# Mutating a minibinder against POP5

Target, ribonuclease P/MRP protein subunit POP5 from Caridea (possibly a single domain): MVRFKKRYIVLEVELPPKCKKEDRLLYFSLKNKIRQLHGEYGEAAVEKGLRVKYVNEQTNIAIISVARYAFKLVASTLPFVTKISLKTLYVGASFKHSLLFIKKHHEKTLRALRVSESSVDTQKT

Starting design, a 75-residue minibinder: MDEDLFEEILEIAQEFAKSGKKPNEEGLEEFVKAFEKVAKKYGIDDEEEFREVVKIAWTIFEFIAALQKLKKKNG

The site combined a target helix, running through F95, K96, L99, K103, H106 and L110, with strand residues K6, Y8, K53, Y54 and N56 and the loop from E57 to T59. The binder met it with helices 1 and 3. All structures and effects on binding here were computed by structure prediction, so they are plausible estimates rather than measurements. Each step mutated the incumbent, the best design up to that point.

## Step 1: E to S at position 7, I to L at 9, E to I at 62, I to V at 64

Binder E7 lay against target F95 and formed a salt bridge with K53, while I64 touched target N56. Binder I9 had no lasting contact, and E62 grazed target L110. The variant ranked lower and was dropped. It could not be placed on the target with confidence, leaving no contacts to explain the result.

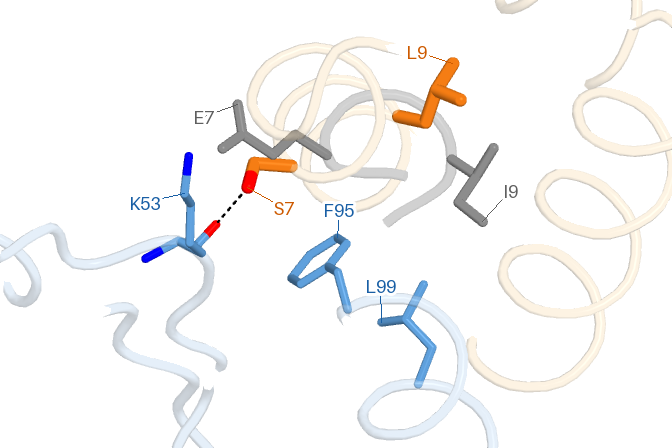
E to S at position 7 and I to L at 9 near target K53, F95 and L99, with old side chains gray, new ones orange and target residues blue. Dashes in these pictures mark polar contacts in a single prediction; some don't hold up in repeat predictions, and the text doesn't count them.

## Step 2: K to S at position 55

Binder K55, on helix 3, only brushed target K103. The mutation was computed to be favorable and became the incumbent. S55 was just as peripheral, but binder L10 gained target F95, while E3 lost packing with target K53 and I60 with H106. Removing a positive charge near a target lysine may have eased repulsion.

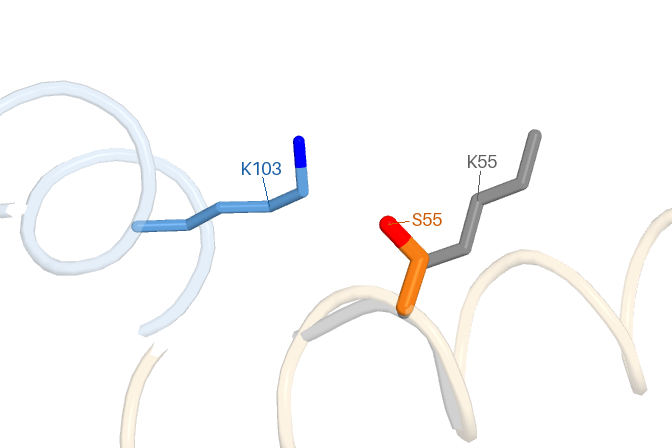
K to S at position 55 beside target K103.

## Step 3: L to M at position 10

Binder L10, on helix 1, sat against target Y54, F95 and L99. The predicted effect was negative, so leucine stayed. M10 kept Y54 and L99 but lost F95, although binder I60 regained target H106. Branched leucine perhaps fitted this hydrophobic patch better in this pose.

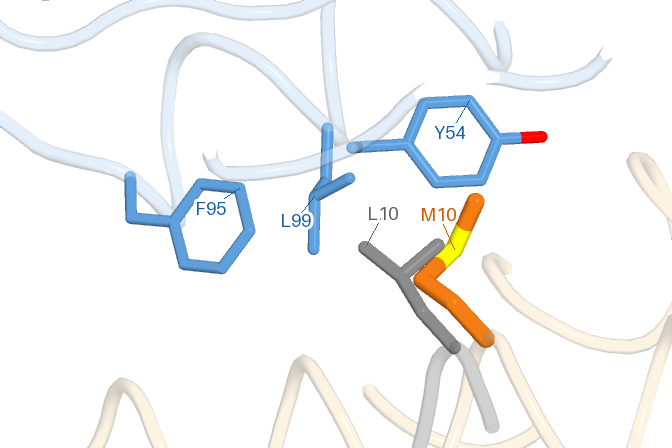
L to M at position 10 with target Y54, F95 and L99.

## Step 4: F to S at position 6, E to L at 7, I to F at 64

Binder F6 covered target F95, K96 and L99, E7 paired with K53, and I64 skimmed the region from Y54 to T59. The variant was far inferior by the score and was discarded. S6 lost target K96 and L7 lost K53, while F64 settled against N56 and T59. Binder Q14 also lost a hydrogen bond to target N56. Putting a small polar residue on a hydrophobic surface was a plausible cost, though not an isolated one.

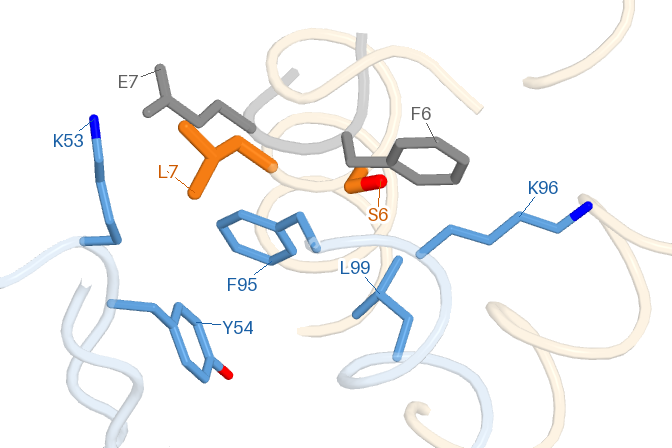
F to S at position 6 and E to L at 7 with target K53, Y54, F95, K96 and L99.

## Step 5: E to Q at position 3, I to V at 9, L to I at 10, E to Q at 52

Binder E3 formed salt bridges with target K6 and K53 and a hydrogen bond with Y8, and E52 paired with target K96. Binder L10 held its hydrophobic patch, while I9 grazed target L99. The variant ranked much lower and was not kept. Q3 and Q52 still made hydrogen bonds, but the salt bridges were gone, I10 missed target F95, and V9 had no stable contact. Neutralizing acids that faced lysines probably contributed.

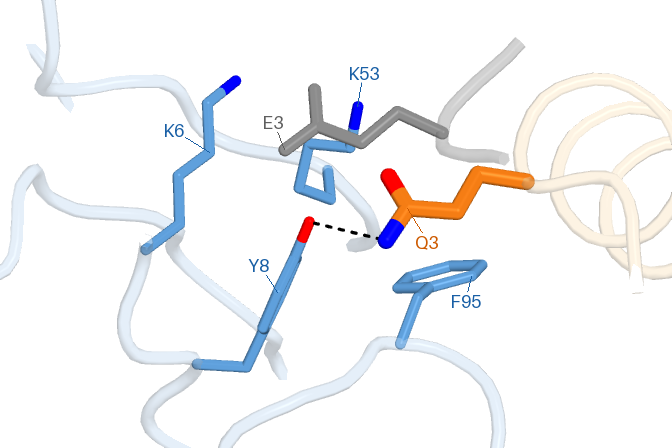
E to Q at position 3 with target K6, Y8, K53 and F95.

## Step 6: E to W at position 7

Binder E7 touched target F95 and paired with K53. The mutation was computed to be unfavorable, and the incumbent stood. W7 lay against target K53 and Y54, without the salt bridge or F95, and binder Q14 lost target Y54 and N56. The bulky ring may have disturbed how helix 1 met the strand.

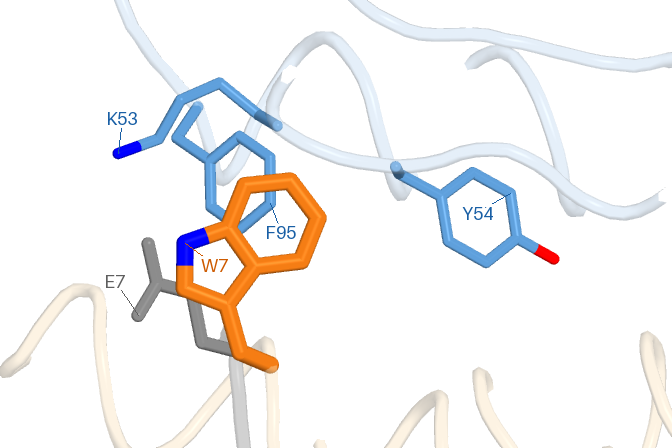
E to W at position 7 with target K53, Y54 and F95.

## Step 7: L to F at position 10, E to Y at 52, A to G at 66

Binder L10 contacted target Y54, F95 and L99, E52 paired with K96, and A66 lightly touched L110. The predicted effect was strongly negative, and the variant was dropped. No reliable binding arrangement emerged, so contacts offered no explanation. Glycine tends to destabilize helices, but any of the mutations could have been responsible.

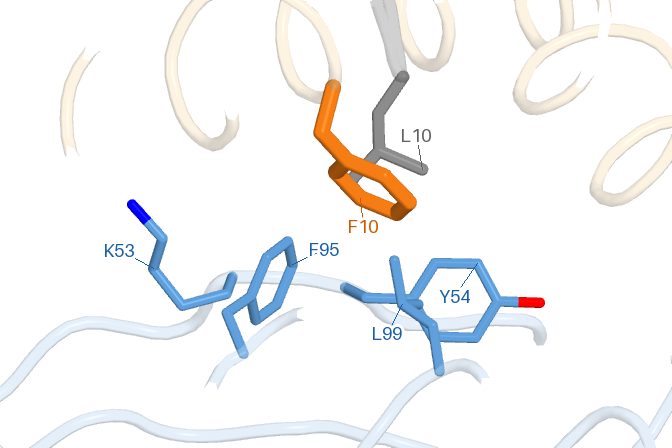
L to F at position 10 with target K53, Y54, F95 and L99.

## Step 8: L to F at position 67, Q to N at 68

Near the end of helix 3, binder L67 rested on target T59, and Q68 hydrogen-bonded to target Q58. The pair ranked far lower and was rejected. F67 contacted Q58 instead of T59, the shorter N68 hardly reached Q58, and binder Q14 lost its bond to target N56. A poorer fit against the loop seemed likely.

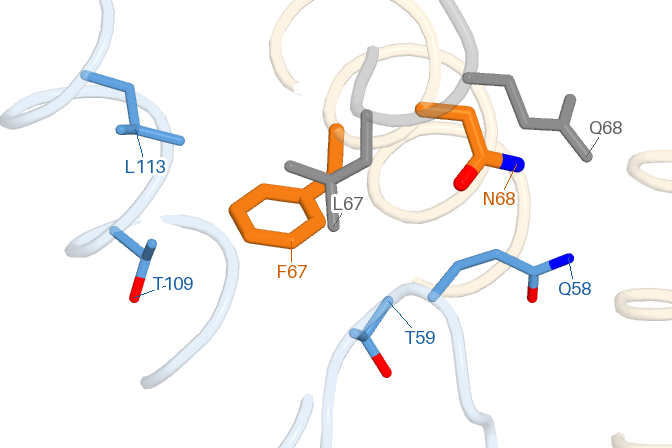
L to F at position 67 and Q to N at 68 with target Q58, T59, T109 and L113.

## Step 9: L to Y at position 10, E to L at 52

Binder L10 occupied the patch of target Y54, F95 and L99, and E52 paired with K96. The variant was about level by the score, so the incumbent remained. Y10 kept the patch and reached target I63, and binder E11 gained a hydrogen bond to target Y54. However, L52 only grazed target K96 and L100, and binder E3 lost its salt bridges. Added packing may have offset lost charge pairing.

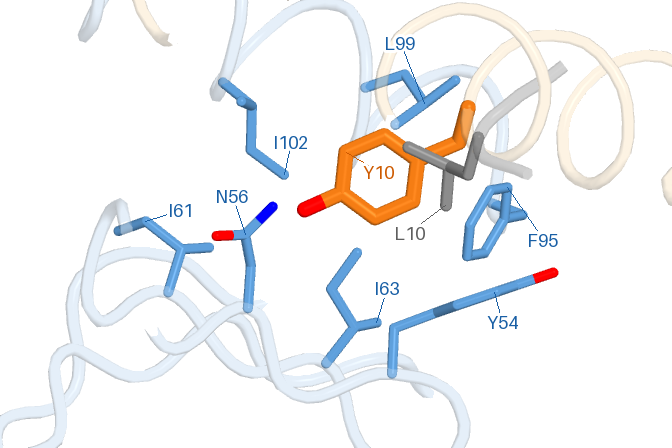
L to Y at position 10 with target Y54, I63, F95 and L99 among its neighbors.

## Step 10: Q to I at position 68

Binder Q68 lay against target Q58 and hydrogen-bonded to it. The predicted effect was neutral, and the mutation was not adopted. I68 still touched Q58, and binder I64 gained target N56. The hydrogen bond was apparently dispensable when packing remained.

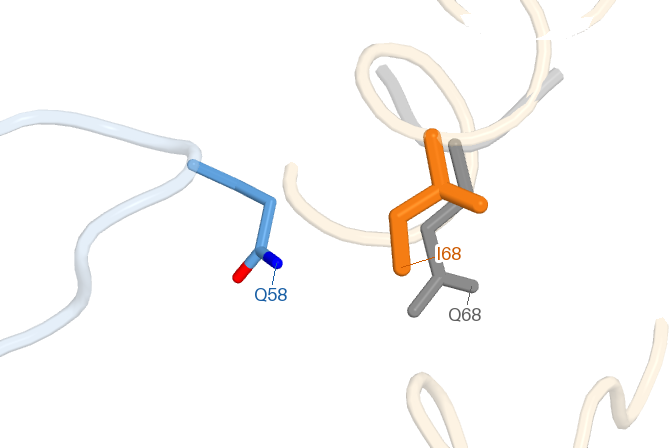
Q to I at position 68 beside target Q58.

## Step 11: F to R at position 63, A to K at 66, Q to I at 68

Binder F63 contacted target T59, H106, T109 and L110, A66 brushed L110, and Q68 bonded to Q58. The variant was superior by the score and became the incumbent. R63 kept only H106 and T109, while K66 lay along L110, despite the like charge of target R114 nearby. I68 touched target Q58, and binder I64 packed against N56 and Q58. Since I68 alone had been neutral, the gain probably involved position 63 or 66, perhaps through lysine's long aliphatic stem.

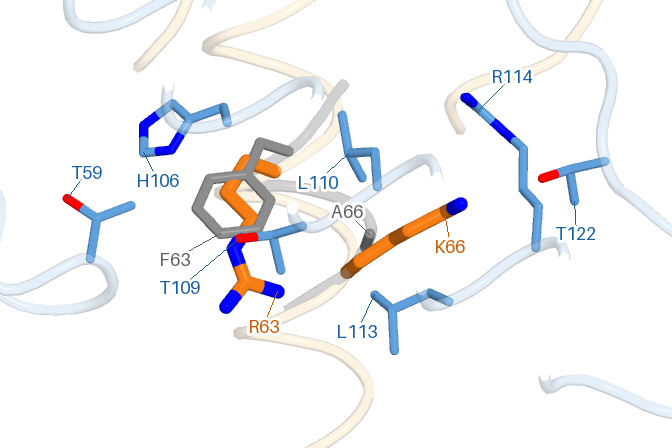
F to R at position 63 and A to K at 66 with target T59, H106, T109, L110 and R114.

## Step 12: E to I at position 7, L to M at 10, E to K at 26, I to T at 64

Binder E7 contacted target K53 and F95, L10 held its patch, and I64 touched N56 and Q58. Binder E26, on helix 2, made no regular contact. The combination ranked higher and was carried forward. The binder shifted, with I7 on target F95, M10 on Y54 and L99, T64 on target T59, and K26 still clear of the target. Binder Q14 traded its bond to target N56 for one to the V55 backbone. M10 had been unfavorable alone, so either the new setting suited it or the other mutations outweighed its cost.

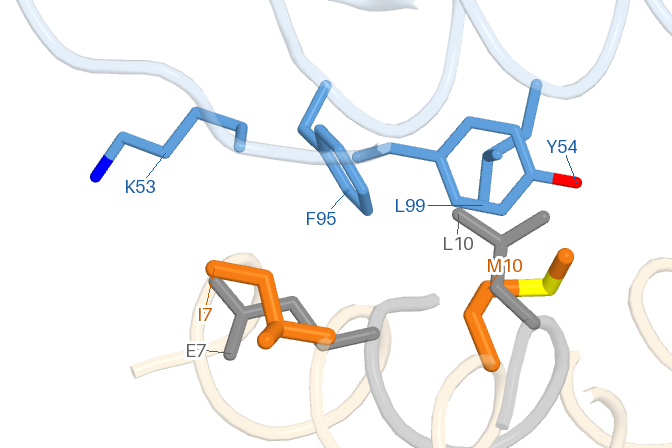
L to M at position 10 and E to I at 7 with target K53, Y54, F95 and L99.

## Step 13: F to M at position 6, R to Y at 63

Binder F6 covered target F95, K96 and L99. In the shifted pose, R63 touched target H106 and L110, paired with E107 and bonded to the K103 backbone. The predicted effect was positive, making this the incumbent. The binder moved again: M6 kept the same partners, and Y63 contacted target T59, H106, T109 and L110, as the original phenylalanine had. Binder I7 gained target K53, and Q14 bonded to Y54. An aromatic ring may have suited this surface better than arginine, although the mutations were not separated.

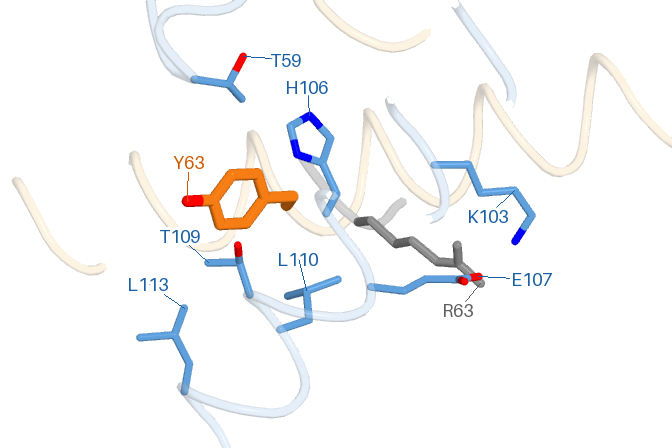
R to Y at position 63 with target T59, K103, H106, E107, T109 and L110.

## Step 14: E to Y at position 49, L to M at 70

Binder E49 formed a salt bridge with target K96, and L70 by then had no consistent contact. The pair was inferior by the score and was dropped. Y49 merely rested on K96, while M70 reached target L113. The added packing probably did not repay the lost charge pair.

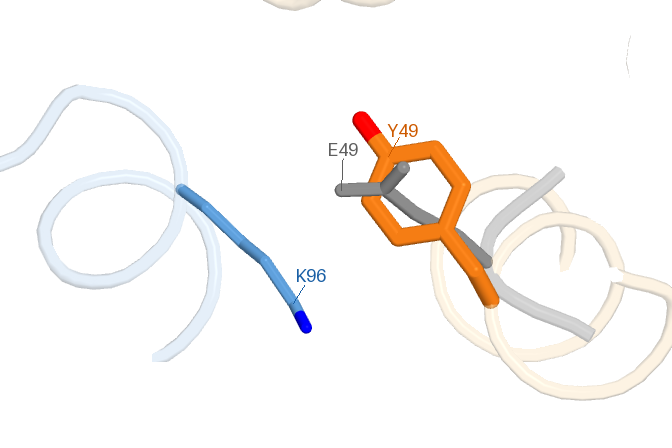
E to Y at position 49 beside target K96.

## Step 15: E to H at position 3, M to S at 10, E to D at 52, I to Y at 56

Binder E3 engaged target Y8, K53 and F95, and M10 touched Y54 and L99. Binder E52 paired with target K96, and I56 lay on L99, L100 and K103. The set was computed to be highly unfavorable and was discarded. Its placement was too uncertain to read contacts. Altering charged and hydrophobic anchors together may have removed too much support.

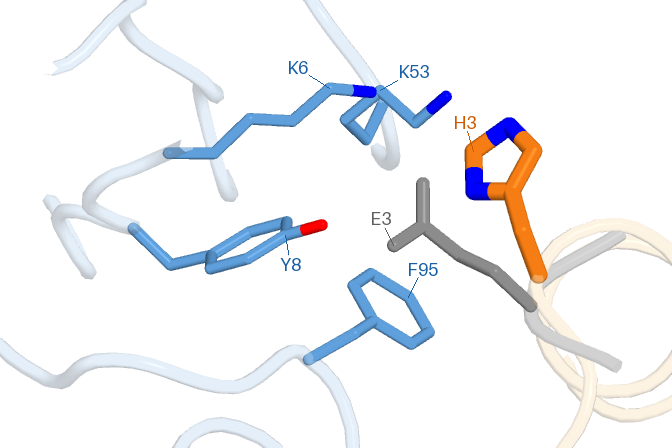
E to H at position 3, overlaid on the incumbent's pose, with target K6, Y8, K53 and F95.

## Step 16: E to D at position 49

Binder E49 was paired with target K96. The variant ranked about the same, so glutamate stayed. D49 preserved the salt bridge, suggesting that charge mattered more than length here.

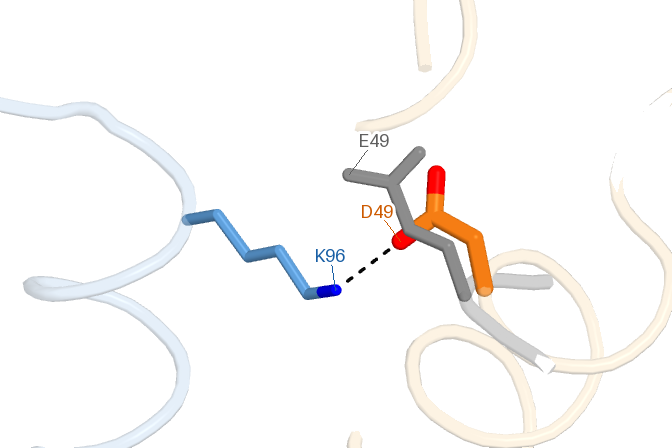
E to D at position 49 beside target K96.

## The final design

The best design came from step 13: MDEDLMIEIMEIAQEFAKSGKKPNEKGLEEFVKAFEKVAKKYGIDDEEEFREVVSIAWTIFEYTAKLIKLKKKNG

It ranked far higher than the start and had a confidently predicted interface. It carried M6, I7, M10, K26, S55, Y63, T64, K66 and I68.

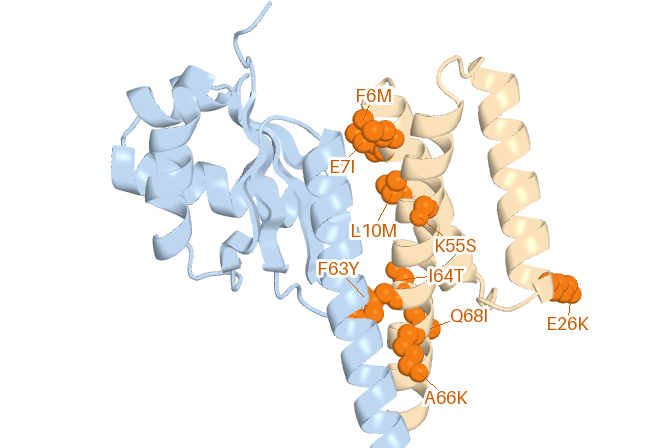
The final complex, with the target pale blue, the binder pale orange and side chains that differ from the start as orange spheres.

## What the predictions favor against POP5

The predictions favored a hydrophobic center, with binder positions 6, 7, 10, 56 and 60 covering target Y54, F95, L99, L100 and I102. Methionine, leucine and isoleucine served there, though the preference at position 10 may depend on its neighbors. The best design also placed an aromatic ring at 63 against target H106, T109 and L110, and a lysine at 66 that lay along L110 and L113 and paired with E117.

Around that center, the predictions favored acids facing target lysines: binder position 3 toward K53, and 49 and 52 toward K96. The acid at 7 was replaceable in combination, and serine outranked lysine at 55, near target K103. Along the strand and loop, binder Q14 and T64 supplied hydrogen bonds, L67 rested on target T59, and either glutamine or isoleucine suited 68.

The clearest thing to avoid was tryptophan at 7. Variants with serine at 6 or 10, without the acid at 3 or 49, or with F67 and N68 also ranked lower, but those warnings came from combined mutations and are less certain.